Minibinder design against flagellar FliJ

The target was the flagellar FliJ protein from Piscirickettsiaceae.

Target sequence: MKAKIERFEMLVDLAQNDLDQARENVLILRQQCDSHQMQLDSLKEYQSGYLASVYQNKQVNSAQIVATQAFIEKVNTAISSQQEQVNQAQQALKDAEAYWIEQKARHQAMTSLLQKLKKDQTIKLAKQEQKTLDELASQKFYHDQKKH

Starting binder sequence: SEKEIFKEAKKILMQMFDIVIKLLDRADDDDDDGDDDETKKLKRQLKRLLRQLRKLAKKVDPLKFFIEMADDLSELVFPPP

Folding the sequences together gives this model.
């Protein structure tokens, strides 16, 4: 019985390690989401400033117009690519949070079952001790009668 | 590799624990005698996982702890007479 409780304590430790790793992964993925979002915001700010600058300055020849349009397309492509990075990071974070919640629930269930097993063992040992004390009291009573 | 075998054994053991909790929760119901279809399915799945874990233990000797824990979990559902 004591060996079963010790093994179950080791199982709880394994579940605690999984929970700690799941929490750490959530923290890492939140930081990656924030980094990707900051990069997207920076690209959008750059685009807005560039477009405002182009609007205020007149294009003087066809080579300048073509170069400006080509650069605008490159910035749009970069924004679209960065938006996809944000979307993928957000989905990965959502999945990691769901897994973390599952590991948290498992750890709580294991801890609760461990406490129940410890309580049941304590009750069992108390019952056996009372049985032993009752047997000793019976033997002492018989012995004391025999003296008289 | 042995590391991958340990990871798989841990995964199986955690799956066995989850099933045991479900079975213990269902046993607390005020339902009639006998197992319903879901309880029978969960018990069959628990037995399959125990067999899978024992197969892994044949490949790597140090899985004794996982086997002993799996037996402890099984005894919560299938107590000895």
């Amino acid at each position: 019985m004591k060996a079963k409780i010790e093994r179950f304590e080791m199982l709880v430790d394994l579940a605690q390690n999984d929970l700690d790793q799941a929490r750490e992964n959530v923290l890492i993925l939140r930081q990656q989401c924030d980094s990707h979002q900051m990069q997207l915001d920076s690209l959008k700010e750059y685009q807005s400033g560039y477009l405002a600058s182009v609007y205020q300055n007149k294009q003087v020849n066809s080579a300048q117009i073509v170069a400006t349009q080509a650069f605008i397309e490159k910035v749009n492509t970069a924004i679209s690519s960065q938006q996809e990075q944000v979307n993928q990071a957000q989905q990965a974070l959502k999945d990691a949070e769901a897994y973390w919640i599952e590991q948290k629930a498992r750890h709580q269930a294991m801890t609760s079952l461990l406490q129940k097993l410890k309580k049941d063992q304590t009750i069992k040992l108390a019952k056996q001790e009372q049985k032993t004390l009752d047997e000793l009291a019976s033997q002492k009573f018989y012995h004391d009668q025999k003296k008289h | 590799s042995e590391k991958e075998i340990f990871k798989e054994a841990k995964k199986i053991l955690m799956q066995m624990f989850d099933i045991v909790i479900k079975l213990l929760d269902r046993a607390d119901d005020d339902d009639d005698d006998g197992d319903d279809d879901e309880t029978k399915k969960l018990k069959r799945q628990l037995k399959r996982l125990l067999r899978q874990l024992r197969k892994l233990a044949k490949k790597v000797d140090p899985l004794k702890f996982f086997i002993e824990m799996a037996d402890d979990l099984s005894e919560l559902v299938f107590p000895p007479p």

None of these binders was made or assayed; all structures and outcomes are computed predictions.

F17->A/D18->P/L24->Y made predicted binding much weaker than that of the starting binder, which remained the parent sequence. In binder helix 1, F17 had rested against target R106, A109 and M110, and D18 had formed a salt bridge with R106; L24 had no stable contact. The variant could not be placed reliably. Alanine removes the ring and proline disrupts helices, so either could have been responsible.

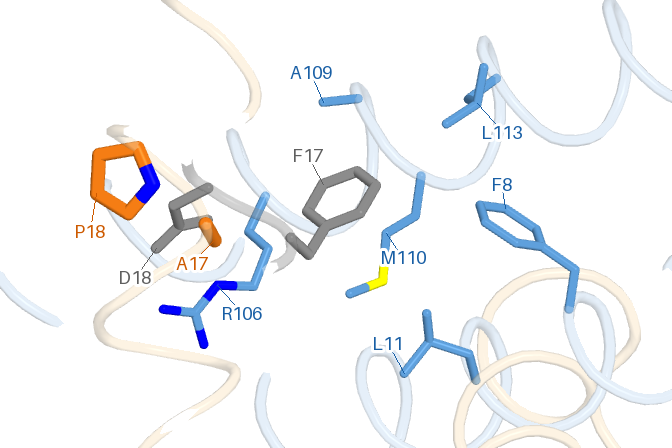
F17->A/D18->P overlaid on the parent pose, with old side chains gray, new ones orange and target residues, including R106, A109 and M110, blue. Only one of the repeated predictions is pictured each time, with dashes for its possible hydrogen bonds; the text counts only contacts that most of the models share.

The M14->Y/M69->D variant lost much of its predicted affinity. Binder M14, in helix 1, had contacted target L11, L14, A15, R106 and M110, while M69, in helix 3, had met target R7, F8 and L11. No dependable complex emerged, possibly because a hydroxyl and a carboxylate were costly to bury against these largely nonpolar patches.

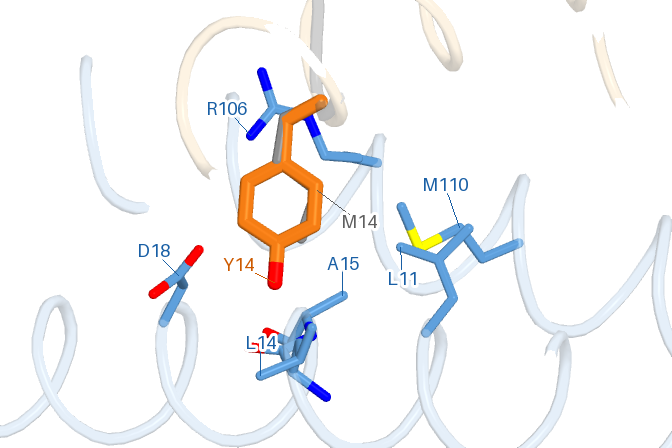
M14->Y overlaid on the parent pose near target L11, L14, A15 and M110.

Modelled binding by the M14->L/L76->Y variant trailed that of the parent sequence. Its placement was uncertain. Branched leucine may have fitted poorly where flexible methionine had reached between target L14 and M110, or tyrosine may have been awkward in helix 3, where binder L76 had only grazed target L113 and L117.

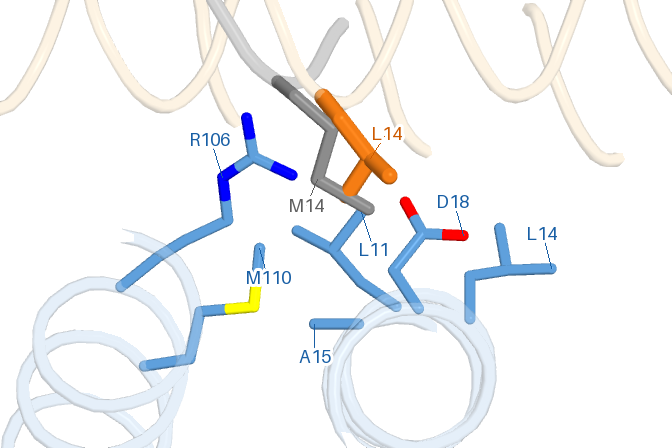
M14->L among target L11, L14, A15, R106 and M110.

D18->Q/F66->L/L76->R made computed binding far weaker. Binder D18 gave up the charge that had paired with target R106. In helix 3, F66 had lightly touched target L14, and L76 had skimmed target L113 and L117. The model found no convincing pose, but removing an acid and adding arginine plausibly suited this basic site poorly.

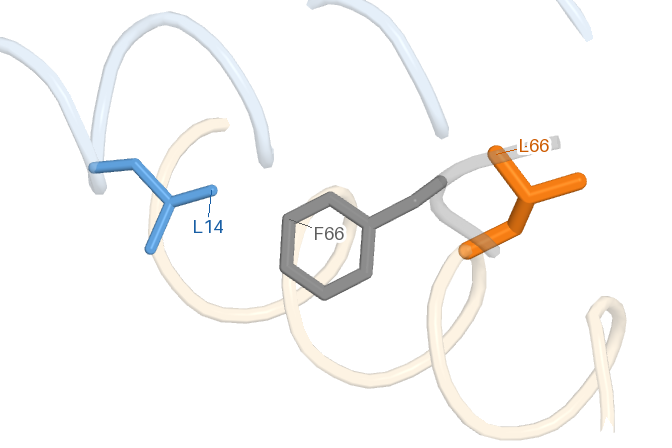
F66->L overlaid on the parent pose beside target L14.

The M14->F/E68->D variant gained predicted affinity and became the parent sequence. Binder F14 retained methionine's contacts with target L11, L14, A15, R106 and M110. In helix 3, the shorter D68 still lay against target R7 but lost glutamate's salt bridge to it. A rigid phenyl ring may have filled the mostly nonpolar patch more fully, although neither mutation was tried alone.

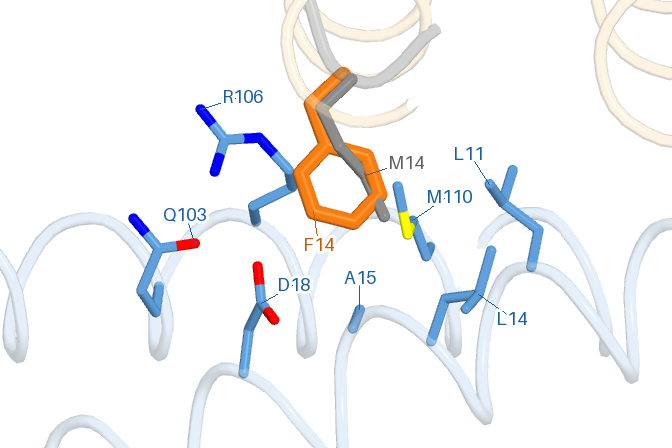
M14->F among target L11, L14, A15, R106 and M110.

Predicted binding by the F14->W/D68->E/E75->D variant fell far behind that of the new parent sequence. Binder W14 kept phenylalanine's contacts and added a hydrogen bond to target D18, while E68 touched target R7 without regaining the salt bridge. In helix 3, shortening E75 broke its salt bridge to target K4, and F65 lost contact with target L14. These losses may have outweighed the new bond.

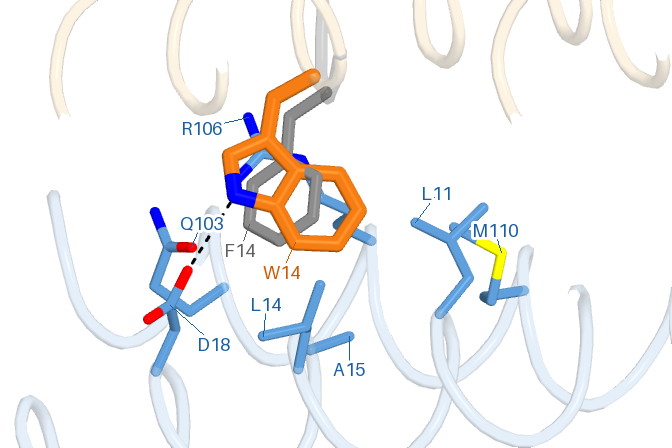
F14->W among target L11, L14, D18, R106 and M110.

D18->N/F65->Y weakened modelled binding. Neutral N18 on the binder only brushed target R106, where aspartate had made a salt bridge. In helix 3, Y65 kept target R7 and M10 but lost L14, and binder M69 traded target R7 and F8 for M10. Either the missing charge pair or the rearranged packing could explain the decline.

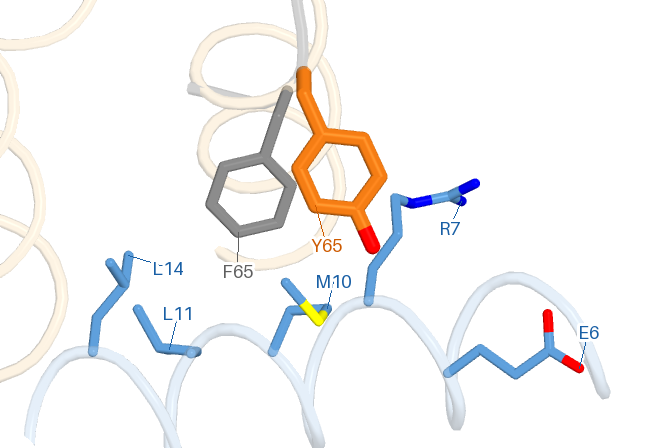
F65->Y beside target R7, M10 and L14.

The D35->A/D68->A/A70->G variant suffered a large loss of predicted affinity. Of these binder residues, only D68 had held a steady contact, with target R7; D35 sat in a loop and A70 in helix 3. No reliable pose resulted. Trimming D68 may have reduced packing, and glycine may have loosened the helix.

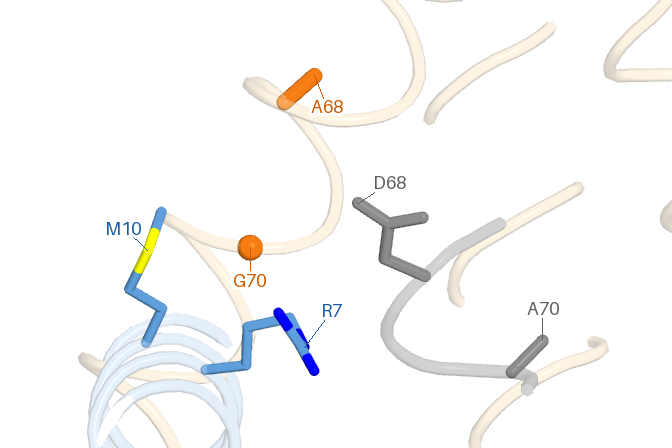
D68->A/A70->G overlaid on the parent pose near target R7 and M10.

Computed binding by the L13->F/E75->S variant lagged far behind that of the parent sequence. Binder L13, in helix 1, had leaned on target L11, and E75 had paired with target K4. The new contacts could not be established, but phenylalanine may have crowded L11, and serine offers no charge for a salt bridge.

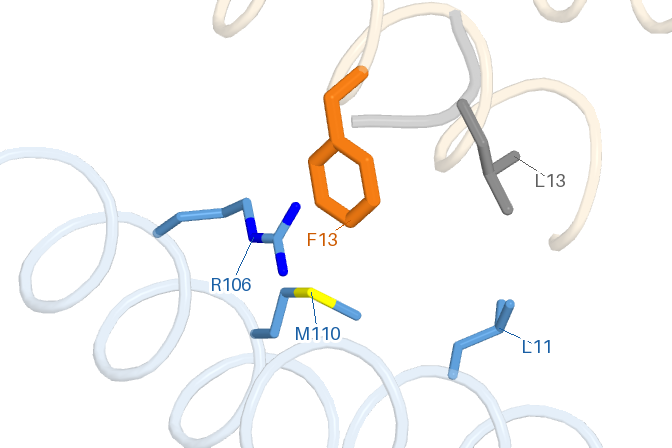
L13->F near target L11, R106 and M110.

L24->R/F66->Y/M69->W made predicted binding stronger, and all three mutations were carried forward. Where binder M69 had touched target R7, F8 and L11, W69 spread across R7, M10, L11 and L14 and hydrogen-bonded to the R7 backbone. Binder Y66 settled against target L14, which phenylalanine had only grazed. Meanwhile binder F14 exchanged target L11 for D18, and F65 lost target R7 and L14. Binder R24, at a previously unengaged position, brought a like charge near target K116. Tryptophan offers both a broad nonpolar face and a hydrogen-bond donor, so the gain plausibly came from helix 3, although no mutation was isolated.

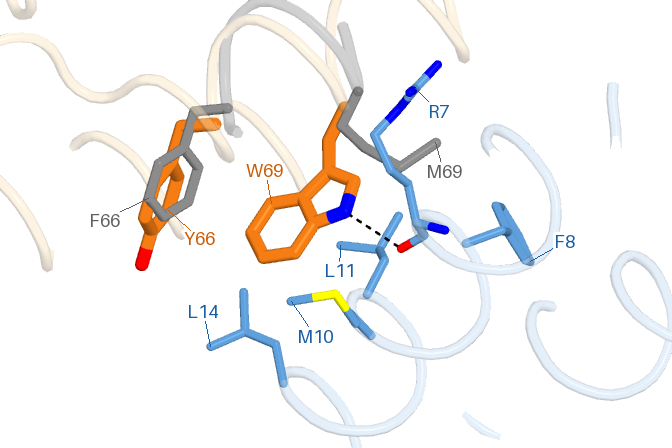
M69->W/F66->Y beside target R7, M10, L11 and L14.

The F14->L/L76->F variant lost a great deal of predicted affinity relative to the updated parent sequence. Binder F14 had contacted target L14, A15, D18, R106 and M110, whereas L76 had scarcely reached target L113 and L117. The complex was poorly defined. Leucine perhaps underfilled the central patch, and a ring at the periphery apparently could not compensate.

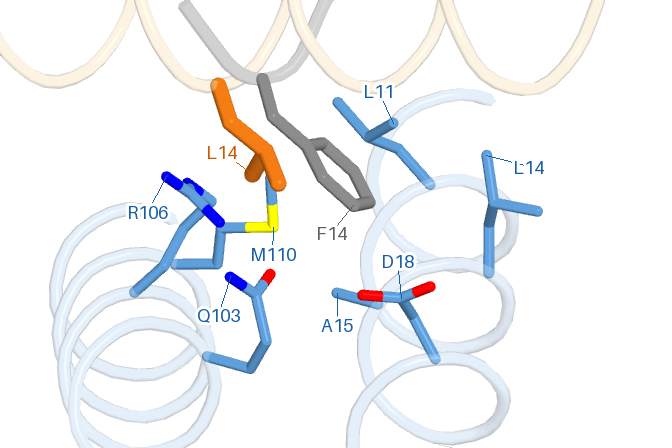
F14->L overlaid on the parent pose near target L14, A15, R106 and M110.

Modelled binding by the K10->E/F65->L/E75->R variant fell well short of that of the parent sequence. Binder K10, in helix 1, had touched target L14 and formed a salt bridge with target D18; F65 had contacted target M10, and E75 had paired with target K4. No trustworthy pose was found. Both charge reversals probably turned attraction into repulsion.

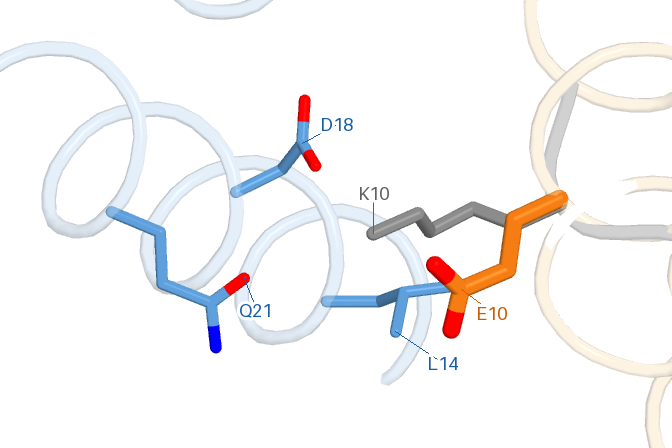
K10->E overlaid on the parent pose near target L14, D18 and Q21.

F17->W/D18->E made computed binding much weaker. Binder W17 exchanged phenylalanine's contacts with target R106 and A109 for F8, L11, V12 and L113, keeping M110, and E18 preserved the salt bridge to R106. Binder I21 gained target A109 and L113, and R24 also reached L113. However, binder F14, Y66 and D68 lost target D18, L14 and R7, respectively. The larger ring may have shifted the binder, gaining local contacts at the expense of the overall fit.

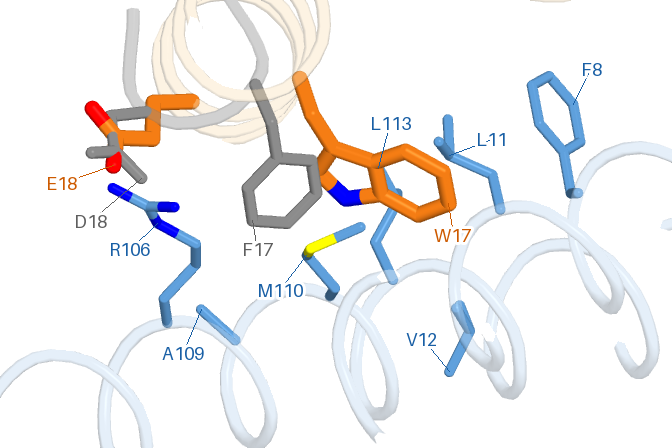
F17->W/D18->E among target F8, L11, R106, M110 and L113.

The F14->Q/D72->Q variant dropped sharply in predicted affinity. Binder position 14 lost the ring that had sat between target L14 and M110, and D72, in helix 3, lost the charge behind its salt bridge to target R7. The binder had no well-supported placement, and neutral, polar glutamine was probably a poor substitute in both roles.

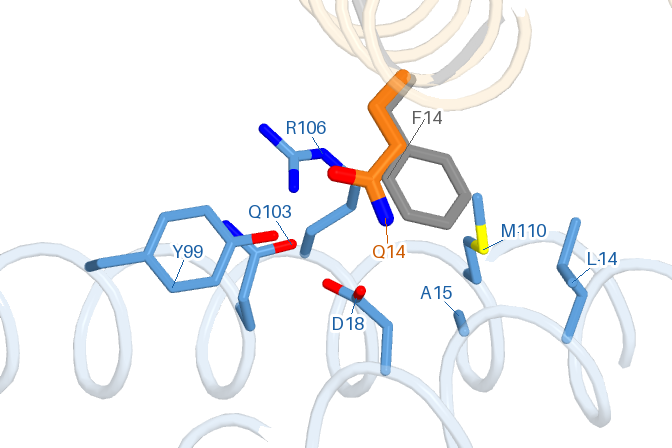
F14->Q overlaid on the parent pose near target L14, A15, R106 and M110.

Predicted binding by the L13->I/D72->E variant trailed that of the parent sequence by a wide margin. Binder L13 had contacted target L11, and D72 had paired with target R7. Both mutations preserved the general chemistry, and without a reliable pose the contacts did not explain the loss. Side-chain branching or length may have mattered.

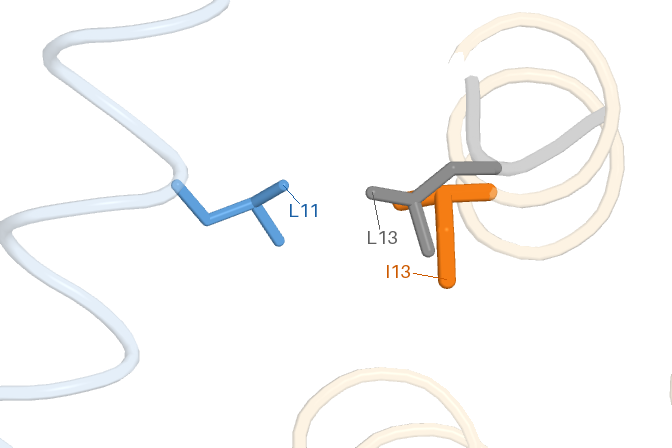
L13->I beside target L11.

F14->N/F17->V/D68->W greatly weakened modelled binding. The binder lost both helix 1 rings that had covered target R106 and M110, while a bulky tryptophan replaced the small acid beside target R7. No credible complex was obtained. Reduced nonpolar coverage was a likely cause, with crowding at R7 another possibility.

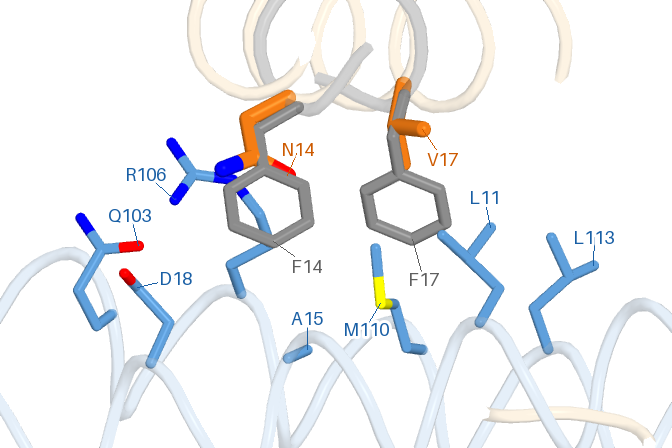
F14->N/F17->V overlaid on the parent pose near target L11, A15, R106 and M110.

The I21->M/R24->M/D72->N variant gave up much of its predicted affinity. In binder helix 1, I21 had only skimmed target L113, and R24 had sat near the like charge of target K116. The new pose was unresolved. Asparagine resembles aspartate in size but lacks its charge, so losing the D72 salt bridge to target R7 may have outweighed any relief from repulsion.

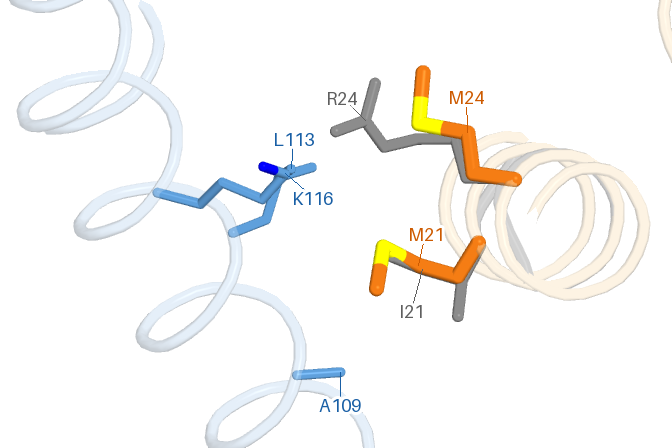
R24->M/I21->M overlaid on the parent pose near target A109, L113 and K116.

Computed binding by the P62->S/F65->M variant surpassed that of the parent sequence, and both mutations were kept. Binder position 62, in a loop, had no lasting target contact before or after. Binder M65 reached both target R7 and M10, where F65 had touched only M10. Flexible methionine may have fitted more easily beside binder W69, although serine could also have helped by relaxing the loop.

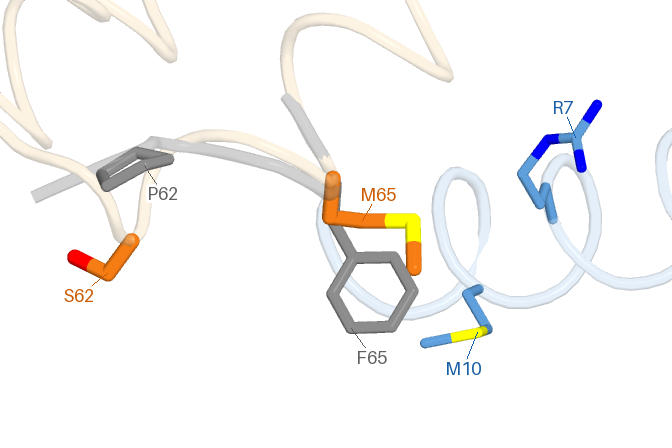
F65->M/P62->S with target R7 and M10.

L13->K/F17->H/D68->A made predicted binding far weaker than that of this new parent sequence. Binder L13 had met target L11, F17 had covered target R106, A109 and M110, and D68 had rested on target R7. The variant could not be positioned with confidence. Lysine and histidine were probably too polar for the first two patches, and alanine offered R7 less surface.

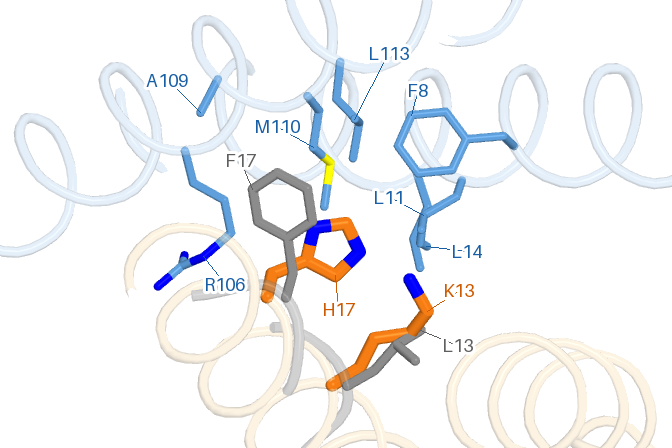
F17->H/L13->K overlaid on the parent pose near target L11, R106, A109 and M110.

The best design overall carried M14->F/L24->R/P62->S/F65->M/F66->Y/E68->D/M69->W. It was predicted to bind far better than the starting binder, and its interface was modelled with confidence.

Final binder sequence: SEKEIFKEAKKILFQMFDIVIKLRDRADDDDDDGDDDETKKLKRQLKRLLRQLRKLAKKVDSLKMYIDWADDLSELVFPPP

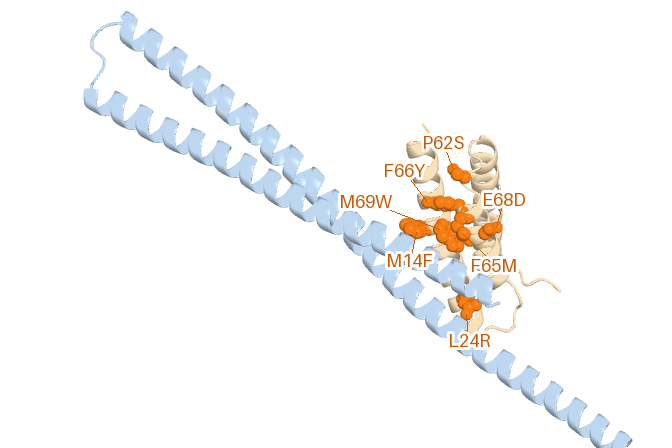
The final complex, with the target pale blue, the binder pale orange and side chains that differ from the start as orange spheres.

The predictions favored a nonpolar center built from two binder helices. In helix 1, this meant L13 against target L11, F14 against target L14, A15, D18, R106 and M110, and F17 against target R106, A109 and M110. In helix 3, it meant a broad aromatic residue, W69, covering target R7, M10, L11 and L14 and hydrogen-bonding to the R7 backbone. Flexible M65 on target R7 and M10, aromatic Y66 on target L14 and small D68 on target R7 completed that face.

Around this center, the predictions favored complementary charges: binder K10 with target D18, binder D18 with target R106, binder D72 with target R7, and binder E75 with target K4. Every design that neutralized, reversed or resized one of these binder residues fared worse. The predictions also disfavored designs with smaller, more polar or bulkier replacements for binder F14 and F17, any tried replacement for L13, or proline or glycine introduced into the contacting helices. Because the mutations always came in groups, these preferences for individual positions remain inferences.